# An antibody Fv against a PqqD family protein, edit by edit

A glutamate on a target helix sat at the heart of this site, met by arginine, histidine and leucine side chains from the antibody. The target was a PqqD family protein from unclassified Theionarchaea.

Target sequence: MKQDTSLSLVKQVRIREEEFGAIVYDFVKEKAIAVNKTGLSILNLLEERNYTIDQLTEELSRRYKGDVSVIRNHVIAFVERMLEAGIIEGGNGNEQE

Starting Fv: VH: EVKLLESGPGLVQPSQTLSLTCTVSGFSLTRFAVSWVRQPPGKGLEWIAAISYDGSTDYNSALKSRLSINRDTSKSQVFLKMNSLQTEDTAIYFCTRHLLKTHIAYWGPGTMVTVSS VL: DIQMTQSPPSLSASLGDKVTITCQASQDISYYLAWYQQKPGKAPRQLIRYINLLSLGTPSRFSGSGSGRDFSFSISNVASEDIASYYCLQGSSGYTFGAGTKLEIK

Computed backbone of the complex, before any changes:
């Protein structure tokens, strides 16, 4: 299995900011997902460049007070949900779709 | 809904080659890695091989010389080949889907392989 | 290769007990540790990933802790449906399962 994967936002999604966070629309799959404000922060980072889970955790630790392991668990859970939904992807292998 | 299903020969003889197929649905092999894990009767779990979303492969070092993992992404199938079977290769063989490094939550029901003369 | 030493190999408990199972890695595995439950004749079910993150459908009476090389898994208020074998898994370098712990209810 590969080492820690760089994560990226897939190109076919659009992010619409809302008071609760955001709606993320995949215009190829024609599906939408609601995310909260913390989720929006993660997606905004991924829109700028690729990140690993540790790098995302470091960025969020600057913004939120709390135990680093708790913040990491929130990042992991969100990343897992986004990977399952196809909103983000691992590595560089899927960008050429 | 994510599903994995193993199929294989059941009974094989020593020195023969095992060929197993994992048929998946609910996800693309180009997006997620798949592993094989085995369990001899009454014993623990042993990871044996993986194929990642980019087609790269990884093998249990103790078994690597006898193993080959491949896939056909258009048919949603992953294949495991193990050469030079011996009786200690008798086990239930599971295929699994990886989401992240340590997130292996989706398992097939397993297929029993008995290596006996 | 990373070895995982899981203890105890078997455990007998009464309903309502708290039980603890441990795994020790041969080297630092960071947070790449998961716990699995397996009932006879069935595929393993992931209960916990990343040391203490409960997987979907895992009751809150299951918990995990630890860091580095030393990890623990606990079941509070043991119930009859908890009769199973339990395995740790490291995913830091390759994948290695612990040898397993069989839990029986008295």
């Amino acid at each position: 299995m590969k080492q820690d994967t760089s994560l990226s936002l897939v190109k076919q999604v659009r992010i619409r900011e809302e008071e609760f966070g955001a709606i993320v629309y995949d215009f190829v799959k024609e599906k939408a997902i609601a995310v909260n404000k913390t989720g929006l922060s993660i997606l905004n980072l991924l829109e700028e460049r690729n990140y690993t889970i540790d790098q995302l955790t470091e960025e969020l630790s600057r913004r939120y007070k709390g135990d680093v392991s708790v913040i990491r668990n929130h990042v992991i859970a969100f990343v897992e949900r986004m990977l399952e939904a196809g909103i983000i992807e691992g590595g560089n292998g899927n960008e050429q779709e | 809904e994510v599903k994995l299903l193993e199929s294989g020969p059941g009974l094989v003889q020593p020195s023969q080659t095992l060929s197993l197929t994992c048929t998946v649905s609910g996800f693309s092999l180009t997006r997620f890695a798949v592993s094989w894990v085995r369990q001899p009767p009454g014993k623990g779990l042993e990871w044996i091989a993986a194929i990642s979303y980019d087609g790269s492969t990884d093998y249990n070092s103790a078994l690597k010389s006898r193993l080959s993992i491949n896939r056909d992404t258009s048919k949603s199938q992953v294949f495991l080949k193990m050469n030079s079977l011996q009786t200690e290769d008798t086990a239930i063989y599971f295929c699994t889907r990886h989401l992240l490094k340590t997130h292996i939550a989706y398992w097939g029901p397993g297929t029993m392989v008995t290596v006996s003369s | 290769d990373i070895q995982m030493t899981q203890s105890p190999p078997s455990l007998s408990a009464s309903l309502g007990d708290k039980v603890t199972i441990t795994c020790q890695a041969s080297q630092d595995i960071s947070y790449y540790l998961a716990w699995y439950q397996q009932k006879p004749g069935k595929a393993p079910r992931q209960l916990i990933r990343y040391i203490n993150l409960l997987s979907l459908g895992t009751p809150s009476r299951f918990s995990g802790s630890g860091s580095g090389r030393d990890f623990s898994f606990s079941i509070s208020n043991v119930a009859s449906e908890d009769i199973a074998s339990y395995y740790c898994l490291q995913g830091s370098s390759g994948y290695t399962f612990g040898a397993g712990t069989k839990l029986e209810i008295k």

All structures were predictions, and all binding changes came from a computational assessment of them, not from measurement. Numbering is sequential along each chain. Antibody residues are marked heavy or light, and unmarked residues are the target's.

That glutamate, Glu80, initially paired with light Arg49, while heavy Leu99 and heavy Leu100 covered Leu83. Light-chain tyrosines gathered around Ile76, and both chains reached the target's N-terminus.

## Step 1

Light Tyr31Leu replaced a ring that hydrogen-bonded to Asp54 and lay against Arg72 and Ile76. Light Leu53Lys and light Tyr95Lys changed residues touching Ile76 and Met1, respectively. The calculation strongly disfavored the set. No reliable pose emerged, so the cost of putting charges at nonpolar contacts could only be suspected.

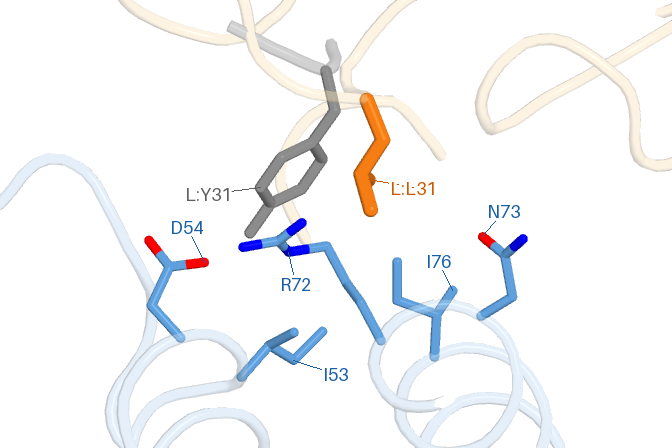
Light Tyr31Leu, with the old side chain gray, the new one orange, and target residues including Asp54, Arg72 and Ile76 blue. These views use one predicted model apiece and draw its polar contacts as dashes; a bond that most other predictions lack is treated as absent in the text.

## Step 2

Heavy Arg97Tyr changed the salt-bridge partner of Glu84, heavy Tyr106His a ring grazing that glutamate, and light Leu53Phe a contact with Ile76. Predicted binding was greatly reduced. Neither new heavy residue held the target, the phenylalanine lay against Ala77, and contacts with Met1 disappeared. Losing the charge pair probably contributed.

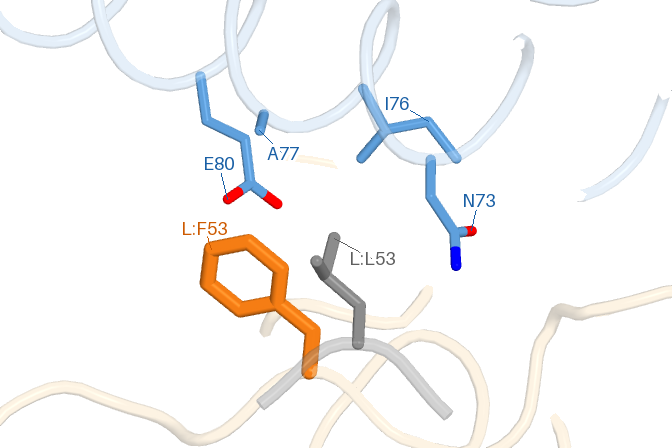
Light Leu53Phe beside Ile76 and Ala77.

## Step 3

Heavy Phe32Gly removed a ring brushing Leu83, while heavy Arg97Ser and light Tyr31His altered the partners of Glu84 and Asp54. This was a much poorer predicted binder. The pose shifted, glycine and serine made no lasting contact, and histidine kept only Arg72. The shorter side chains apparently could not reach either carboxylate.

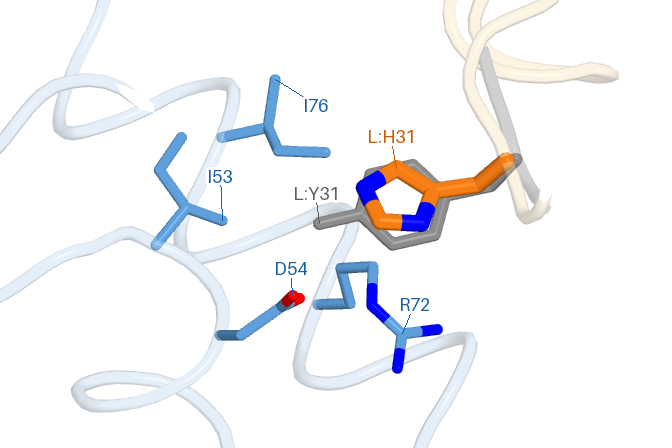
Light Tyr31His with Asp54, Arg72 and Ile76.

## Step 4

Heavy Leu100Lys changed the leucine lodged among Ile53, Glu80 and Leu83. It came with heavy Ser56Asp, at the fringe of Lys2, and light Tyr32Gly, at a hydrogen bond to Asp4. Together they were predicted to be very harmful. The Fv could not be placed confidently, perhaps because lysine brought charge into a largely hydrophobic patch.

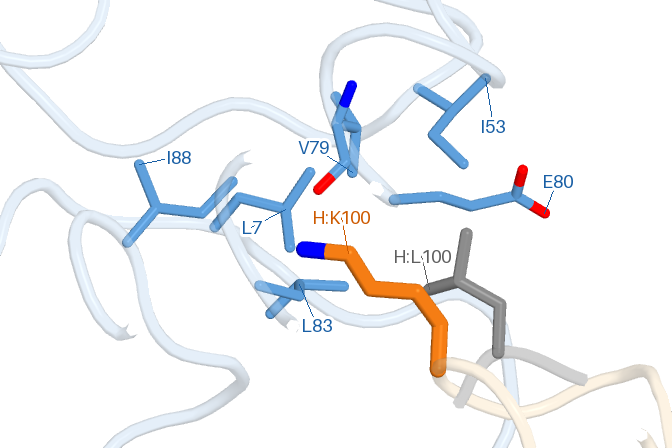
Heavy Leu100Lys, overlaid on the parent's pose, among Ile53, Val79 and Leu83.

## Step 5

Heavy Asp58Tyr replaced a hydrogen bond to the Met1 backbone, and heavy His103Asn a ring that both bonded to and leaned on Glu80. Predicted binding improved, and this design became the parent. Asparagine kept the Glu80 hydrogen bond with less bulk, whereas tyrosine merely brushed Lys2. These contacts did not readily explain the gain.

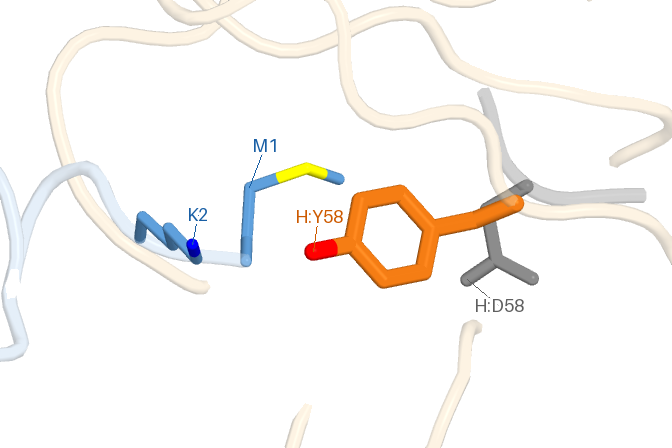
Heavy Asp58Tyr near Met1 and Lys2.

## Step 6

Heavy Tyr58Asp reverted the tyrosine near Lys2, and heavy Leu100Pro replaced a leucine now resting on Val79, Glu80 and Leu83. The pair was predicted to destabilize the complex severely. In a shifted pose, aspartate found no stable partner and proline reached only Leu83. Proline probably filled the patch poorly and may have constrained the loop.

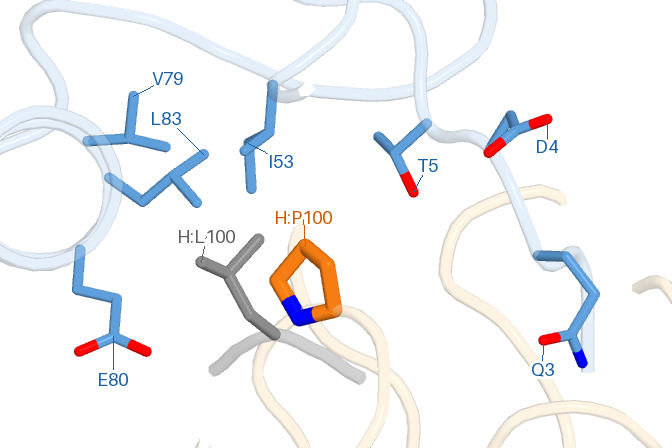
Heavy Leu100Pro with Val79, Glu80 and Leu83.

## Step 7

Heavy Arg31Lys altered a residue bound to Glu89 and the Ile88 backbone, heavy Ala50Met one without a regular contact, and heavy Leu100Arg the leucine on Val79 and Leu83. Predicted binding fell sharply. No dependable pose was found, although arginine plausibly suited the hydrophobic patch no better than lysine had.

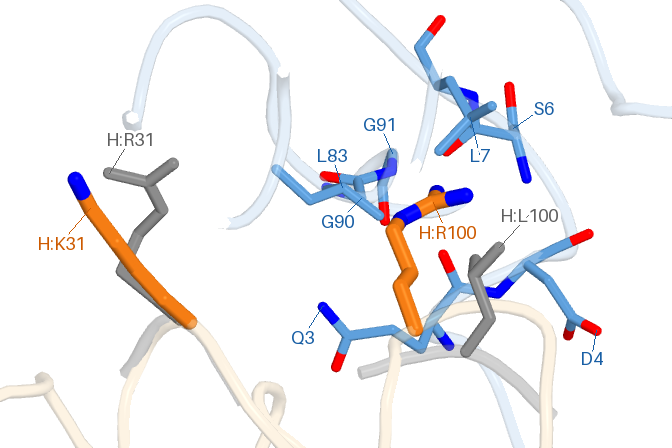
Heavy Leu100Arg and heavy Arg31Lys, superimposed on the parent's pose, with Leu7, Leu83 and Gly90.

## Step 8

Heavy Phe32Trp enlarged a ring lying on Leu83, while heavy Ser56Phe and light Tyr32Lys changed residues without steady partners in this parent. The variant was heavily disfavored by the calculation. Tryptophan kept Leu83 and lysine paired with Asp4, but the pose moved and heavy Leu100 lost Val79 and Glu80. Added bulk may have displaced the central loop.

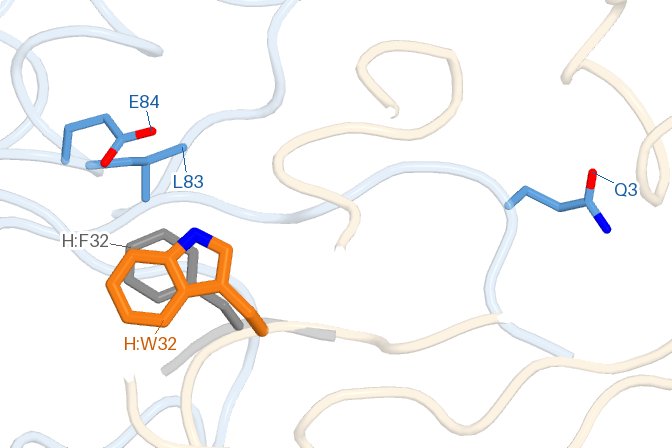
Heavy Phe32Trp beside Leu83 and Glu84.

## Step 9

Heavy Leu99Asn changed a contact with Glu80 and Leu83, alongside heavy Ser52Trp at an unengaged position and heavy Tyr58Asp near Lys2. The result was a poorer predicted binder. The pose shifted, aspartate regained Met1 and tryptophan grazed it, but asparagine held only Glu80. A polar amide was probably a poor neighbor for Leu83.

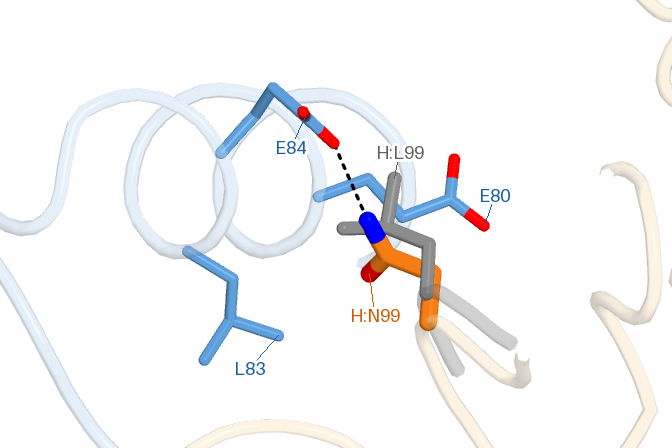
Heavy Leu99Asn with Glu80, Leu83 and Glu84.

## Step 10

Aromatic rings were exchanged in heavy Phe32Tyr on Leu83, heavy Tyr106Phe at the edge of Glu84, and light Tyr50Trp on Ile76. The calculation judged them very harmful. Without a trustworthy pose the cause remained unclear, though the helix may have left little room for an extra hydroxyl or a larger ring.

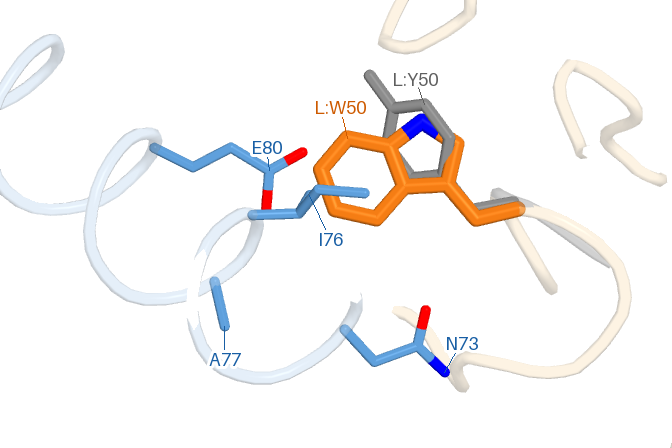
Light Tyr50Trp, laid onto the parent's pose, near Asn73, Ile76 and Ala77.

## Step 11

Heavy Leu99Val shortened the side chain on Glu80 and Leu83, while heavy Ser52Trp and heavy Thr102Ile changed residues with no persistent contact. The calculation favored this combination, which became the parent. Valine kept both partners, tryptophan lay against Lys2, and isoleucine stayed off the target. As the pose adjusted, heavy Leu100 traded Val79 and Glu80 for Thr5. The tryptophan had also appeared in step 9, so keeping heavy position 99 nonpolar may have mattered, but no edit was isolated.

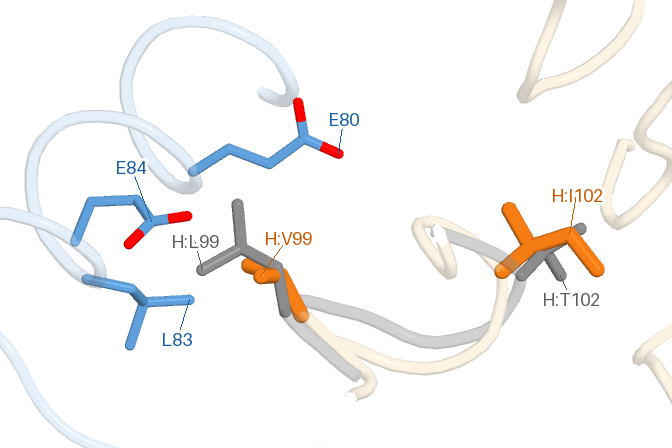
Heavy Leu99Val and heavy Thr102Ile with Glu80, Leu83 and Glu84.

## Step 12

Heavy Asp54Ser replaced the salt-bridge partner of Lys2, heavy Lys101Asp reversed a charge grazing that lysine, and heavy Val34Leu changed a noncontacting residue. The edits were predicted to stabilize the complex and were carried forward. Only the aspartate touched the target, at Gln3. Elsewhere, heavy Tyr58 hydrogen-bonded to the Glu95 backbone and heavy Tyr106 to Glu84, while heavy Val99 exchanged Leu83 for Glu84. Removing a positive charge near Lys2 may have helped the N-terminus settle.

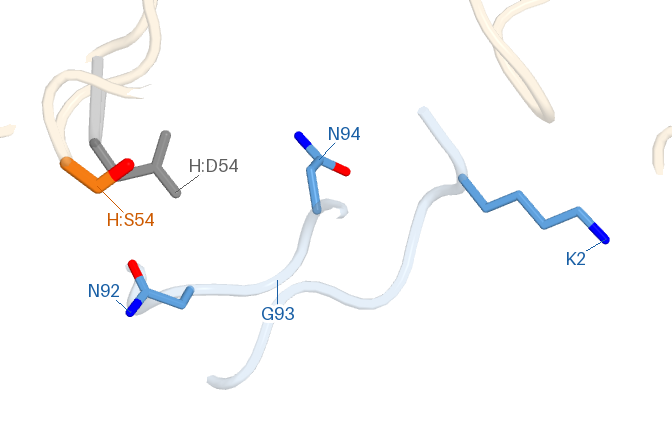
Heavy Asp54Ser near Lys2 and Asn94.

## Step 13

Heavy Tyr53Leu replaced the ring lying on Gly90, and light Arg49Leu the framework arginine paired with Glu80. Predicted binding was far weaker. The pose moved, and both leucines only skimmed the former partners. Leucine could neither balance the charge of Glu80 nor offer glycine a flat face, and either shortcoming could have mattered.

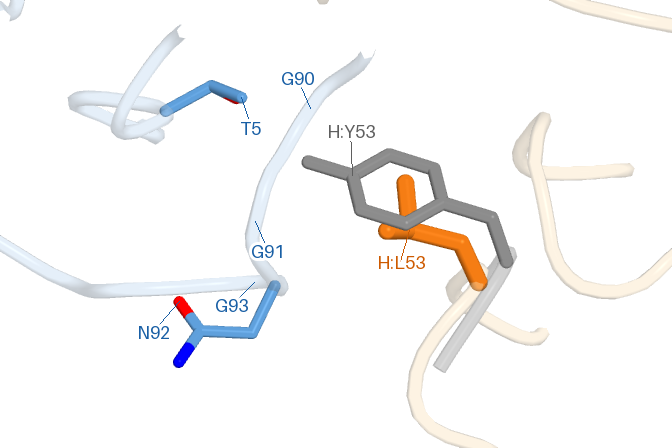
Heavy Tyr53Leu beside Gly90, Gly91 and Asn92.

## Step 14

Light Tyr50Arg changed a ring on Ile76, and light Tyr95Leu one that touched Met1 and hydrogen-bonded to Gln3. A much poorer predicted binder resulted. Ile76 and Met1 remained in contact, but Gln3 lost its bonds to the tyrosine and to the light Ser92 backbone. Nonpolar contact alone seemed insufficient to organize the N-terminus.

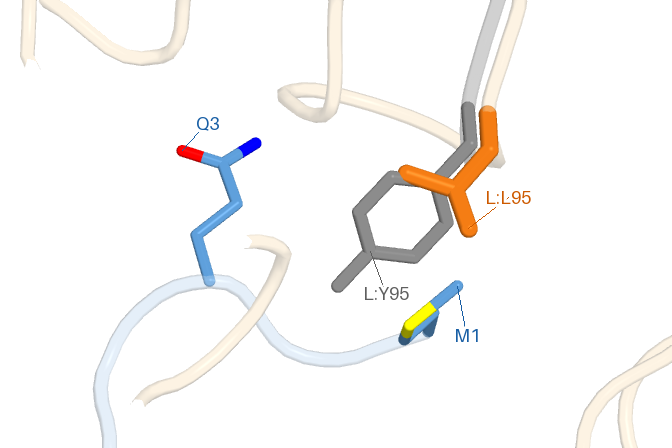
Light Tyr95Leu with Met1 and Gln3.

## Step 15

Heavy Arg31Lys altered the partner of Glu89. Heavy Trp52Ser reverted a residue by now resting on Met1 and Asn94, and heavy Asn103His one bonded to Glu80. Predicted binding was reduced. Lysine kept the salt bridge and histidine the hydrogen bond, but serine lost touch with the target and the Glu95 backbone bond vanished. The missing indole was therefore the most visible suspect.

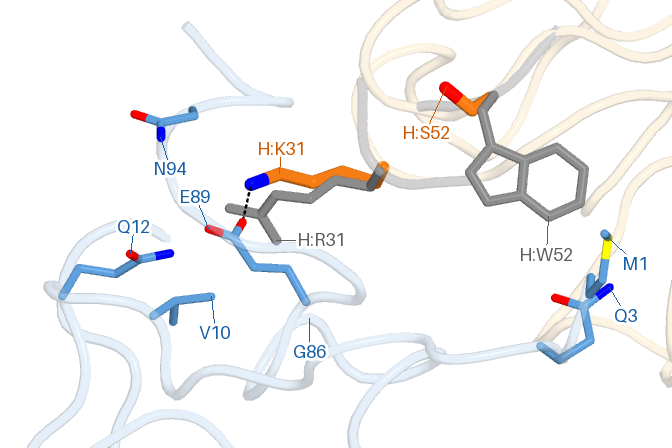
Heavy Arg31Lys and heavy Trp52Ser with Met1, Glu89 and Asn94.

## Step 16

Tyrosines were replaced in heavy Tyr53Gln at Gly90, light Tyr32Leu at Gln3, and light Tyr95Asp at Met1 and Gln3. The calculation disfavored the variant. Glutamine bonded to the Gly90 backbone and aspartate paired with Lys2, while leucine found no partner. The new polar links apparently did not repay the loss of aromatic packing around Met1 and Gln3.

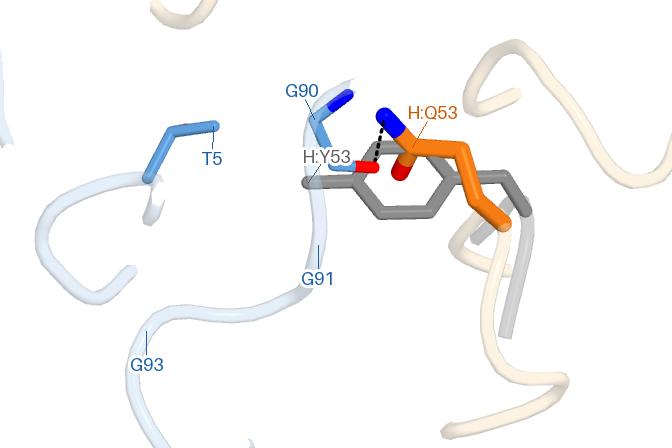
Heavy Tyr53Gln beside Thr5, Gly90 and Gly91.

## Step 17

Heavy Arg31Ser changed the partner of Glu89, heavy Tyr58Asn the ring spanning Met1 and Glu95, and heavy Leu100Ile the leucine on Thr5, Ile53 and Leu83. They were predicted to destabilize the complex greatly. Serine and asparagine disengaged, and isoleucine lost Ile53, suggesting that reach and branching mattered as well as polarity.

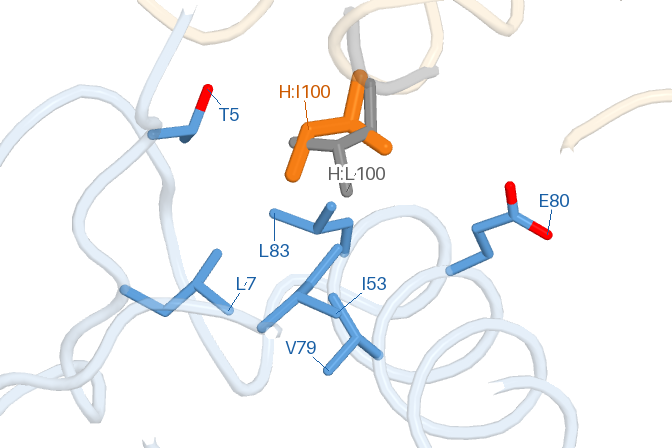
Heavy Leu100Ile among Thr5, Ile53 and Leu83.

## Step 18

Heavy Val99Thr put a hydroxyl on the side chain against Glu80 and Glu84, and light Tyr31Leu replaced the ring on Asp54 and Arg72. Predicted binding dropped steeply. No convincing pose remained to inspect, but leucine could not have kept the Asp54 hydrogen bond, and threonine may have been too polar.

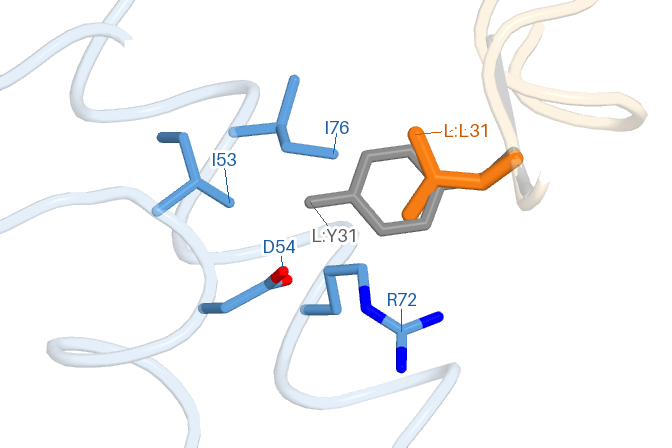
Light Tyr31Leu, placed on the parent's pose, with Asp54 and Arg72.

## The resulting design

The design from step 12 was the best overall, and a far better predicted binder than the start. Its edits all lay in the heavy chain: Val34Leu, Ser52Trp, Asp54Ser, Asp58Tyr, Leu99Val, Lys101Asp, Thr102Ile and His103Asn. Its interface was modelled with confidence.

Final Fv: VH: EVKLLESGPGLVQPSQTLSLTCTVSGFSLTRFALSWVRQPPGKGLEWIAAIWYSGSTYYNSALKSRLSINRDTSKSQVFLKMNSLQTEDTAIYFCTRHVLDINIAYWGPGTMVTVSS VL: DIQMTQSPPSLSASLGDKVTITCQASQDISYYLAWYQQKPGKAPRQLIRYINLLSLGTPSRFSGSGSGRDFSFSISNVASEDIASYYCLQGSSGYTFGAGTKLEIK

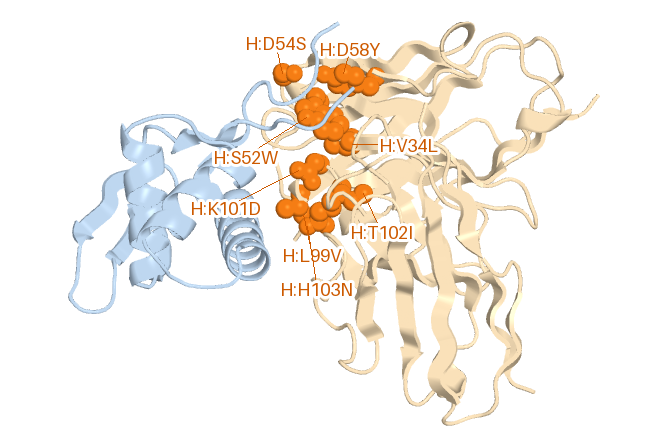
The final complex, with the target pale blue, the binder pale orange, and side chains differing from the start as orange spheres.

## What this target wanted

The predictions favored a nonpolar center flanked by partners for the target's acids. Heavy Leu100 fitted Thr5, Ile53 and Leu83, supported by heavy Phe32 and an aliphatic residue at heavy position 99. Light Arg49, heavy Arg97 and heavy Arg31 paired with Glu80, Glu84 and Glu89, respectively, while heavy Asn103 and heavy Tyr106 added hydrogen bonds to the helix. Light Tyr31 held Asp54 and Arg72, and light Tyr50 and light Leu53 covered Ile76.

Near the target's termini, the predictions favored aromatics: heavy Trp52, heavy Tyr58 and light Tyr95 around Met1, light Tyr32 on Gln3, and heavy Tyr53 on Gly90. The light CDR3 backbone also bonded to Met1 and Gln3.

Because edits always came in groups, individual preferences remained inferences. The calculation nevertheless disfavored every variant that replaced heavy Leu100 or light Tyr31, made heavy position 99 polar, removed one of those arginines, or exchanged a well-engaged aromatic ring for a nonaromatic side chain.